The binder, an antibody Fv, covered a patch of strands and adjoining loops on a bacterial putative restriction endonuclease domain-containing protein. This surface mixed aromatic and acidic side chains with stretches of exposed backbone. All structures and binding outcomes here were computed, not measured.

Target sequence: MSTPPKTFITPEQYLEHERKAEYKSEYYHGEVFAMSGVSRKHDLIAAQLHLLVGQHLRGKKCRWHTADMRVLVAPSGLYTYPDLSATCEEPQYADAHVDTLINPTLIVEITSPS

Starting binder: VH: QVQLQQSDAELVKPGASVKISCKASGYTFTDYLIHWAKQKPEQGLEWIGYISPDDGITKYNEKFKGKATLTADKSSSTAYMQLNSLTSEDSAVYFCKRGELIHWGQGTTLTVSS VL: DIQMTQSPASLSVSVGETVTITCRASENVYNILAWYQQKQGKSPQLLVYATDSLADGVPSRFSGSGSGTQYSLKINSLQSEDFGSYYCQHNTRKSTTFGGGTRLEIK

This is the structural model for those sequences.
């Protein structure tokens, strides 16, 4: 017996929907979650984060990304858009769409309400 | 067929604790989150929290921290919610649900009466 | 925390009428909005998810719409089995929020 559930609750179903969605969402254990919008304070912190990380990584074999890069956070199985993600090895992706990074070296999330 | 079967109604005295069960069948228990919600008579639904049976990670509505404790037993495919220090305000129907939105338990009525 | 305000709180209508129930969020919920129907003494049943996607087995007379902070559930040509309570729901990894509900009664 291998009939899957009738909802879009597998990672593959989530990614298929997410690529067409107007807004970003997160996926965790069969559930799709909304992502909060950002405040001005959050945005300012994110800008400083990218400046400082970029200065540290300049000249190294690293790439880093904004909150527009979808990332699989292994081993938890969370799909999300961290405020910053970076990889200093050859990037690996979930599939041929090349839009979901699965081997980040660094993930940074700016949290609220702090 | 996916089913969430909750334990029978409970009548308890103030100050006691109760443990409500939610037995899952028809799917791989560790693949989905289990949420819990409270509904007082003629009132709306109120989210309590969720548990990931895979790794035991929980998230609680701040209002229910200290009141509710969520656990899961992989070997029996059963999620549990323990409610402590019961008062009449805890009298309600309690539901478990799978995080994919579709499957709910039948509800467990808790009556706290002196 | 996001607040979800549902209106009307109750509505008395006749079979065959068209009904619209609204859910207003205190901030953008980014189309992650579901609608449930609940009959007295029963658990909620999913009608719509992701704003406008009908759950399997839900009659086409139900439809969802909206964006930003305002969302609606529409029931065309109301049937006798449609009476009951309706709830909107929004979720993030931090929390799940239900609207206060709408009780739909037969006139």
């Amino acid at each position: 017996m291998s009939t899957p559930p009738k909802t879009f609750i597998t990672p593959e179903q989530y990614l298929e929907h997410e690529r067409k969605a107007e807004y970003k969402s997160e996926y965790y254990h069969g559930e799709v979650f909304a992502m909060s919008g950002v405040s001005r304070k959050h945005d300012l912190i994110a800008a400083q984060l990218h400046l400082l990380v970029g200065q540290h990584l300049r000249g190294k074999k690293c790439r880093w990304h904004t909150a527009d890069m979808r990332v699989l956070v292994a081993p938890s199985g969370l799909y999300t858009y961290p405020d910053l993600s970076a990889t200093c090895e050859e990037p690996q992706y979930a599939d041929a769409h090349v839009d979901t990074l699965i081997n980040p070296t660094l993930i940074v999330e700016i949290t609220s309400p702090s | 067929q996916v089913q969430l079967q909750q334990s029978d109604a409970e009548l308890v005295k103030p100050g006691a604790s109760v443990k409500i069960s939610c037995k899952a069948s028809g799917y791989t228990f560790t693949d989905y989150l289990i949420h819990w919600a409270k509904q007082k008579p003629e009132q709306g639904l109120e989210w309590i929290g969720y548990i990931s049976p895979d790794d035991g990670i929980t998230k609680y509505n701040e209002k229910f921290k200290g009141k509710a404790t969520l656990t899961a037993d992989k070997s029996s495919s059963t999620a549990y919610m323990q409610l402590n220090s019961l008062t009449s305000e805890d009298s309600a129907v309690y539901f478990c649900k799978r995080g994919e939105l579709i499957h709910w338990g039948q509800g467990t009525t808790l009556t706290v009466s002196s | 925390d996001i607040q979800m305000t549902q209106s009307p709180a109750s509505l008395s209508v006749s079979v065959g009428e068209t009904v619209t129930i609204t859910c207003r969020a205190s901030e953008n919920v980014y189309n992650i909005l579901a609608w449930y129907q609940q009959k007295q003494g029963k658990s909620p049943q999913l009608l719509v998810y992701a704003t406008d996607s009908l759950a399997d087995g839900v009659p086409s007379r139900f439809s969802g719409s909206g964006s930003g902070t305002q969302y609606s559930l529409k029931i065309n040509s109301l049937q006798s089995e449609d009476f009951g309570s309706y709830y909107c729901q929004h979720n993030t990894r931090k929390s799940t929020t239900f609207g206060g509900g709408t009780r739909l009664e037969i006139k």

Binder residues carry the prefix H: for the heavy chain or L: for the light, and unprefixed residues belong to the target. Numbering is sequential along each chain.

In the starting model, H:Leu33 rested on Tyr28 and His29, while H:His35 and L:Asn91 hydrogen-bonded to Glu31. Light-chain loops gathered around Ala34, and L:Arg93 formed a salt bridge with Glu26. Each candidate was made from the best design so far.

## Candidate 1: H:Gly99

The binder with aspartate in place of H:Gly99 was predicted to bind far less avidly than the starting design. The glycine, in CDR-H3, had just grazed Glu31, and the variant could not be placed reliably on the target. Crowding or repulsion between the acids may have been responsible. Glycine stayed.

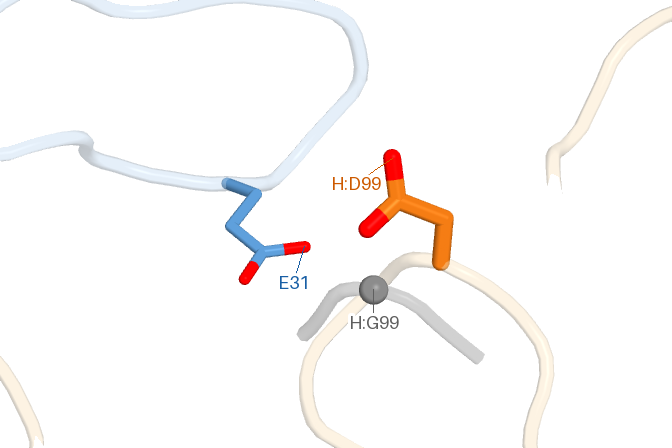
Aspartate (orange) in place of H:Gly99 (gray), with the target's Glu31 in blue. Only one of the repeated predictions is pictured each time, with dashes for its possible hydrogen bonds; some don't hold up in repeat predictions, and the text doesn't count them.

## Candidate 2: H:Leu33 and L:Ile32

Isoleucine in place of H:Leu33, with phenylalanine in place of L:Ile32, left the predicted interaction about as strong as before. H:Ile33 still lay against Tyr28 and His29, and the larger L:Phe32 reached beyond Ala34 to Lys24 and Ser25. Elsewhere L:Tyr49 gained Lys6, but H:Ile102 left Thr7 and L:Asn91 lost its hydrogen bond to the Val32 backbone. Gains and losses perhaps cancelled, and neither change was kept.

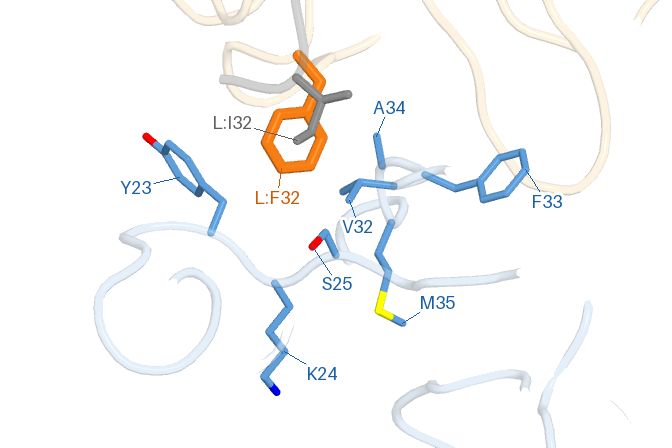
Phenylalanine in place of L:Ile32, near Lys24, Ser25 and Ala34.

## Candidate 3: L:Asn91

Tyrosine in place of L:Asn91 was computed to disfavor complex formation strongly. This CDR-L3 asparagine had hydrogen-bonded to Glu31 and the Val32 backbone, while its own backbone paired with that of Ala34. No dependable arrangement emerged for the variant, which was dropped. A bulky ring probably could not fit where the small amide had.

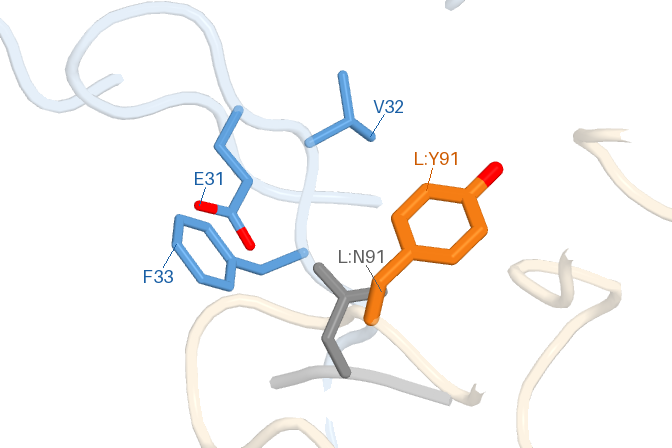
Tyrosine in place of L:Asn91, overlaid on the earlier pose beside Glu31, Val32 and Phe33.

## Candidate 4: H:Gly99 and L:His90

With lysine in place of H:Gly99 and methionine in place of L:His90, the binder was expected to bind less avidly. The original residues had only brushed Glu31 and Ala34, respectively. The new complex was too uncertain for its contacts to explain the loss, and neither change could be blamed alone. The starting design remained the best so far.

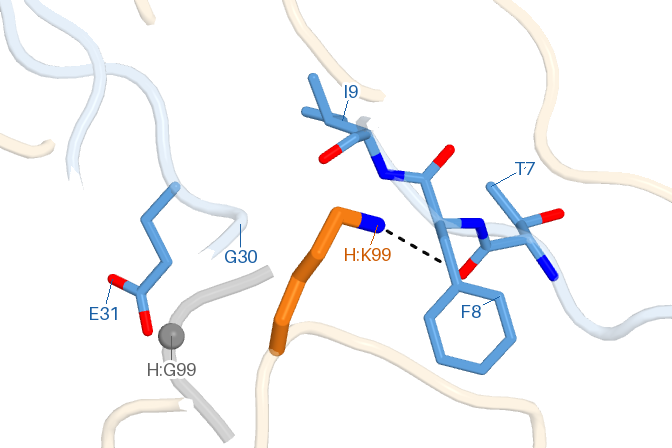
Lysine in place of H:Gly99, with Thr7, Ile9 and Glu31.

## Candidate 5: H:Asp54 and H:Glu100

With tyrosine in place of H:Asp54 and aspartate in place of H:Glu100, the candidate ranked above the starting design as a predicted binder. In CDR-H2, the tyrosine retained the contact with His29 and extended to the loop residues Pro75 and Ser76. In CDR-H3, the shorter acid traded packing on Ile9 for glancing contacts with Thr7, Ile9 and Gly30. The ring's broader surface may have helped, although the changes were not tested separately. Both were carried forward.

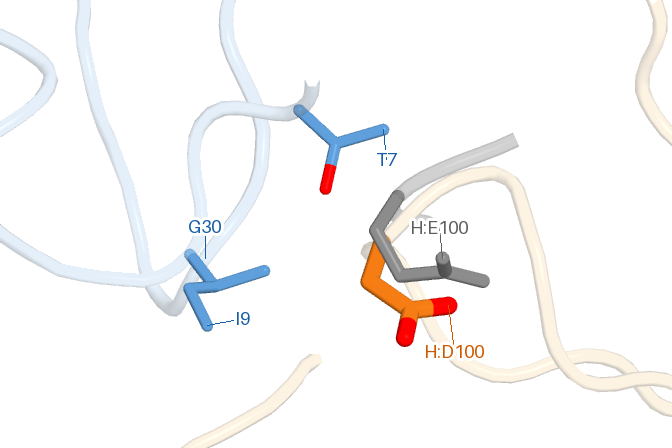
Aspartate in place of H:Glu100, near Thr7, Ile9 and Gly30.

## Candidate 6: L:Lys94 and L:Ser95

The binder with arginine in place of L:Lys94 and methionine in place of L:Ser95 was predicted to bind more avidly than the best design so far. The lysine had only skimmed Ser112, whereas the arginine packed against Glu26 and Leu78 and formed salt bridges with Glu26 and Glu109. Its broad, positively charged tip plausibly suited this acidic patch. The methionine lightly touched Phe33, where serine had made no lasting contact.

The binder also shifted. H:Tyr50 met Tyr28, and H:Asp100 gained packing on Pro5 and a backbone hydrogen bond to Thr7, while H:Leu33 lost contact with Phe33 and L:Tyr30 with Met35 and Ser36. Both changes were kept, and the credit belonged to the pair.

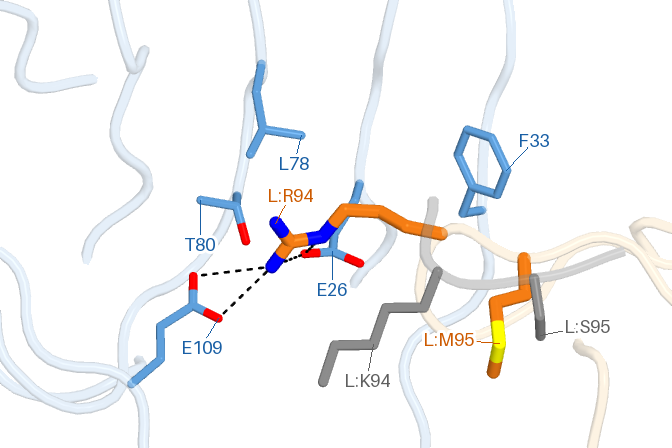
Arginine and methionine in place of L:Lys94 and L:Ser95, with the old binder overlaid on the new pose near Glu26, Phe33, Leu78 and Glu109.

## Candidate 7: H:Gly99

Histidine in place of H:Gly99 greatly weakened the modelled interaction. Glycine had sat just within reach of His29 and Glu31, and with histidine the binder found no convincing position. There may have been too little room for a ring. The change was discarded.

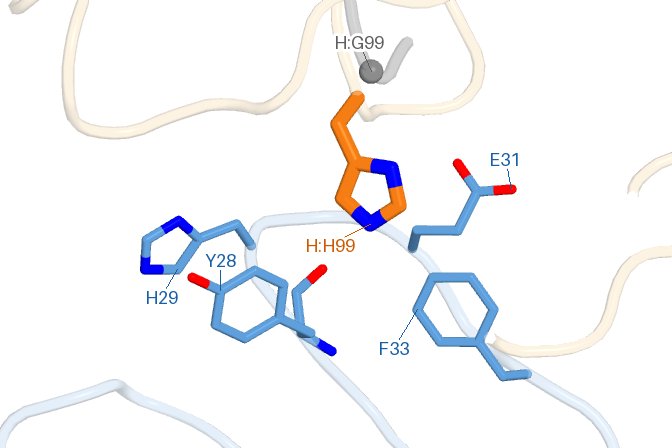
Histidine in place of H:Gly99, with Tyr28, His29, Glu31 and Phe33.

## Candidate 8: H:Tyr54 and H:Asp100

Phenylalanine in place of H:Tyr54, with histidine in place of H:Asp100, was predicted to disfavor complex formation sharply. The phenylalanine lay against Pro75 instead of His29. The histidine lost the Pro5 packing and the backbone hydrogen bond to Thr7, making only faint contacts. Gains elsewhere, including a backbone hydrogen bond from H:Asp31 to His29, apparently did not compensate. The pair was rejected, with each change's share unknown.

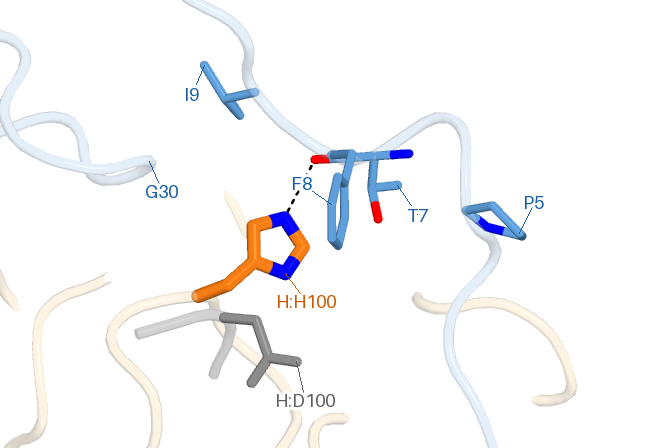
Histidine in place of H:Asp100, near Pro5, Thr7, Ile9 and Gly30.

## Candidate 9: H:Leu33 and L:Ile32

With serine in place of H:Leu33 and leucine in place of L:Ile32, the binder was expected to bind much less avidly. H:Leu33 had covered Tyr28 and His29, and L:Ile32 had lain along Val32, Phe33 and Ala34. The variant gave no trustworthy complex, so lost hydrophobic surface and altered branching were only possible causes. Neither change was retained.

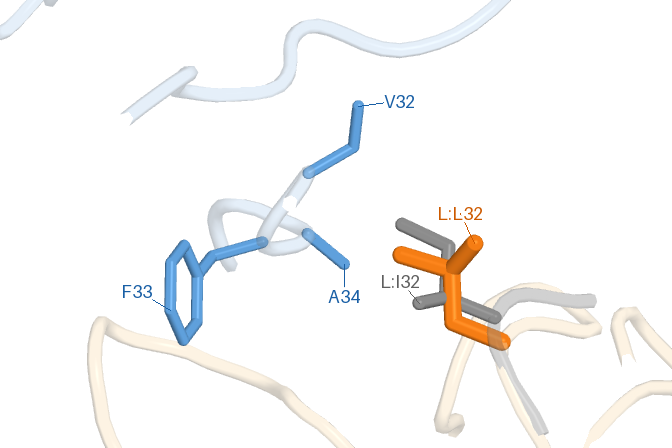
Leucine in place of L:Ile32, beside Val32, Phe33 and Ala34.

## Candidate 10: H:Leu33 and L:Tyr30

With isoleucine in place of H:Leu33 and histidine in place of L:Tyr30, the candidate ranked far below the best design so far in predicted binding. H:Ile33 touched Glu31 instead of Tyr28 and His29, and H:Asp100 lost Pro5. L:His30 kept Tyr23 while adding packing on Ala34 and a hydrogen bond to the Met35 backbone. The heavy-chain losses may have dominated, although the same isoleucine had held its contacts in candidate 2. Both changes were set aside.

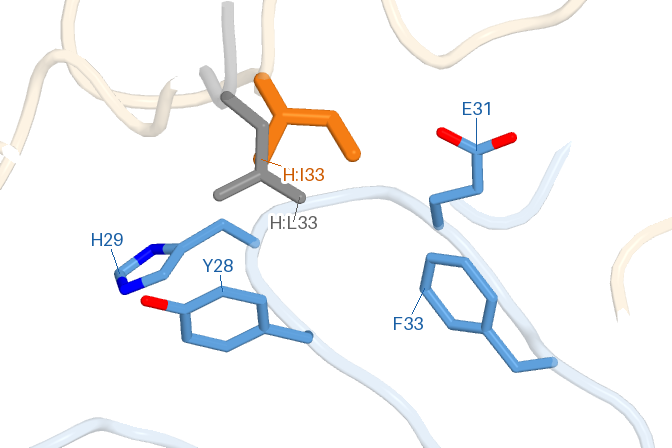
Isoleucine in place of H:Leu33, with Tyr28, His29 and Glu31.

## Candidate 11: L:Tyr30

The binder with glutamate in place of L:Tyr30 was predicted to bind more avidly than the best design so far. Tyrosine at this CDR-L1 position had leaned on Tyr23. Glutamate preserved that contact, reached Ala34 and hydrogen-bonded to the Met35 backbone, suggesting that a flexible polar side chain suited the site. Histidine had made the same contacts in candidate 10, where the accompanying change may have masked any benefit. Glutamate was carried forward.

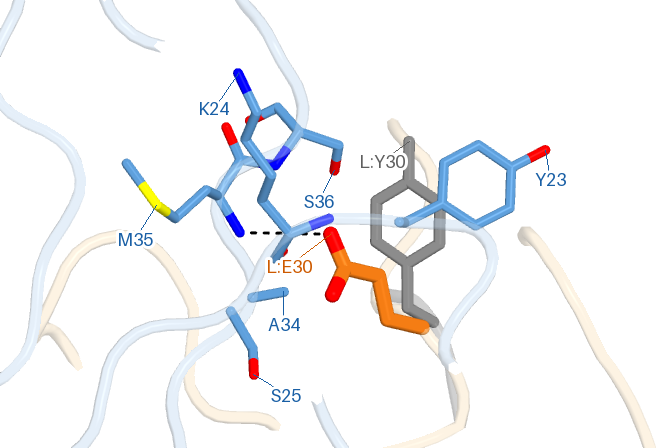
Glutamate in place of L:Tyr30, near Tyr23, Ala34 and Met35.

## Candidate 12: H:Gly99

Asparagine in place of H:Gly99 severely weakened the computed interaction. Glycine's slight contacts with His29 and Glu31 gave way to an unresolved binding position, and the change was dropped. Acidic, basic, aromatic and neutral polar replacements had all fared poorly, though lysine was not tested alone. This pointed to limited space or a backbone shape needing glycine, more than to charge.

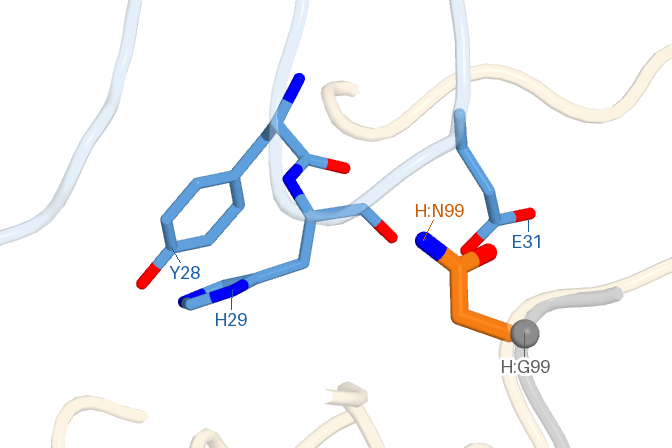
Asparagine in place of H:Gly99, overlaid on the earlier pose near Tyr28, His29 and Glu31.

## Candidate 13: L:Tyr49

Leucine in place of L:Tyr49 was predicted to disfavor complex formation heavily. This framework tyrosine had rested on Thr7, whereas leucine met Lys6. H:Asp100 and H:Ile102 both lost Pro5, and H:Asp100 also lost its backbone hydrogen bond to Thr7, although L:Asn91 regained a bond to Glu31. The ring seemed to help hold the target's N-terminal segment against CDR-H3, and it stayed.

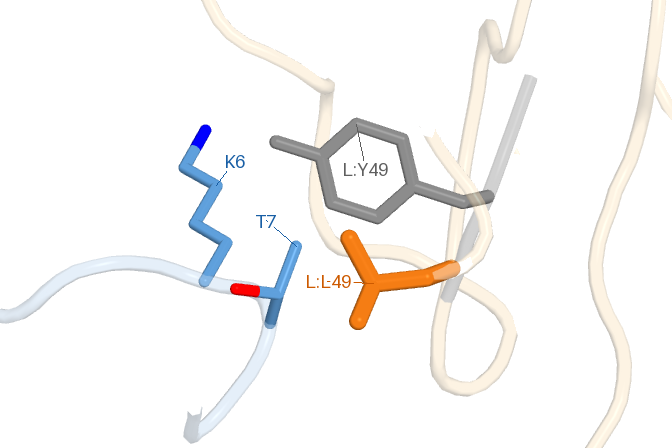
Leucine in place of L:Tyr49, beside Lys6 and Thr7.

## Candidate 14: H:Asp55 and L:Asn91

With glycine in place of H:Asp55 and leucine in place of L:Asn91, the binder was expected to bind far less avidly. The aspartate had scarcely reached Tyr28 and Ser76, but the asparagine had packed against Phe33 and bonded to the backbone at Val32 and Ala34. The variant's placement was uncertain. Loss of the amide was a plausible cause, consistent with candidate 3 but not isolated here. Neither change was kept.

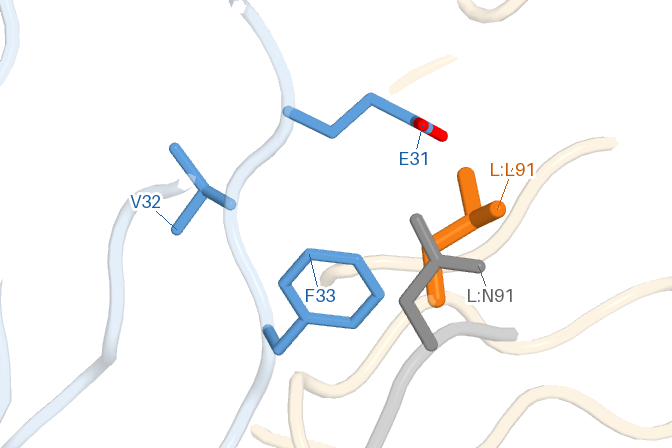
Leucine in place of L:Asn91, overlaid on the earlier pose with Glu31, Val32 and Phe33.

## Candidate 15: L:Arg93

With asparagine in place of L:Arg93, the candidate ranked above the best design so far in predicted binding. By this stage the arginine had lost its original salt bridge and offered only a backbone pairing with Ala34. Asparagine maintained that pairing and added hydrogen bonds to the backbone and side chain of Ser36. The short amide appeared better matched to this loop, and it was adopted.

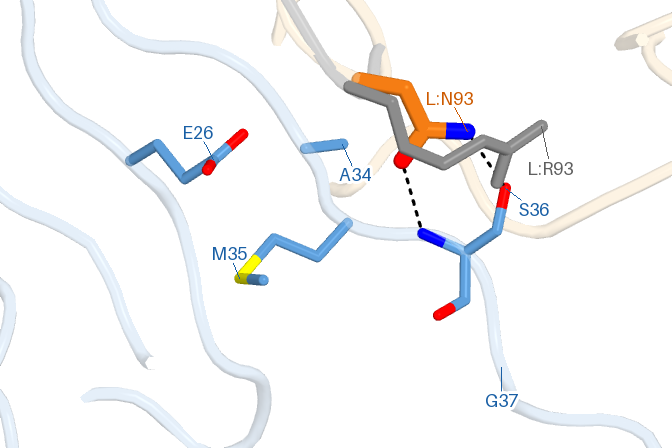
Asparagine in place of L:Arg93, with Glu26, Ala34 and Ser36.

## Candidate 16: L:Arg94

The binder with glutamine in place of L:Arg94 was predicted to bind far less avidly than the best design so far. Glutamine retained Leu78 but lost the packing on Glu26 and Phe33 and the salt bridges with Glu26 and Glu109. H:Asp100 also slipped off Pro5. This single change supported the inference that arginine's charge and reach mattered here, and arginine remained.

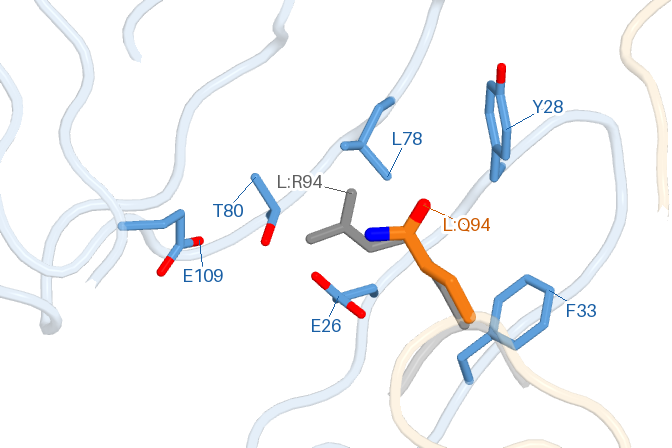
Glutamine in place of L:Arg94, near Glu26, Phe33, Leu78 and Glu109.

## The resulting design

Candidate 15 was the best overall, with predicted binding far better than at the start. It carried the new residues H:Tyr54, H:Asp100, L:Glu30, L:Asn93, L:Arg94 and L:Met95, and its interface was modelled with confidence.

Final binder: VH: QVQLQQSDAELVKPGASVKISCKASGYTFTDYLIHWAKQKPEQGLEWIGYISPYDGITKYNEKFKGKATLTADKSSSTAYMQLNSLTSEDSAVYFCKRGDLIHWGQGTTLTVSS VL: DIQMTQSPASLSVSVGETVTITCRASENVENILAWYQQKQGKSPQLLVYATDSLADGVPSRFSGSGSGTQYSLKINSLQSEDFGSYYCQHNTNRMTTFGGGTRLEIK

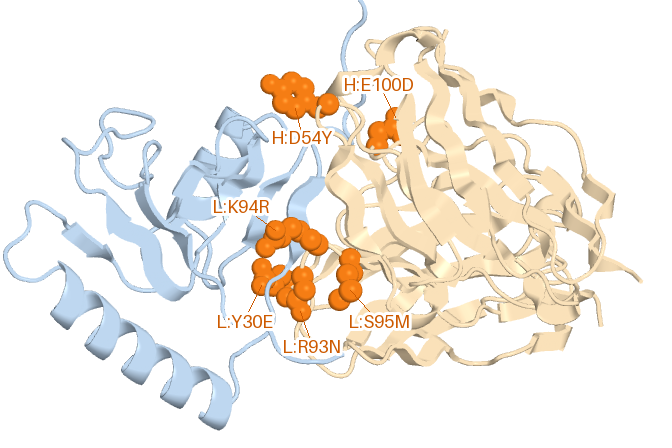
The whole final complex, with the target pale blue, the binder pale orange and side chains that differ from the start as orange spheres.

On the light chain, the predictions favored a long, positive side chain, L:Arg94, facing Glu26 and Glu109. Along the exposed stretch from Val32 to Ser36, they favored the hydrogen-bonding residues L:Asn91, L:Asn93 and L:Glu30, with hydrophobic L:Ile32 alongside. The aromatic L:Tyr49 was preferred at Thr7.

On the heavy chain, they favored H:Leu33 and H:Tyr54 packing around His29, and the short H:Asp100 beside Pro5 and Thr7, although these positions were only varied in paired changes. They argued against adding a side chain at H:Gly99, putting a bulky or nonpolar residue at L:Asn91, exchanging the ring of L:Tyr49 for leucine, or neutralizing L:Arg94.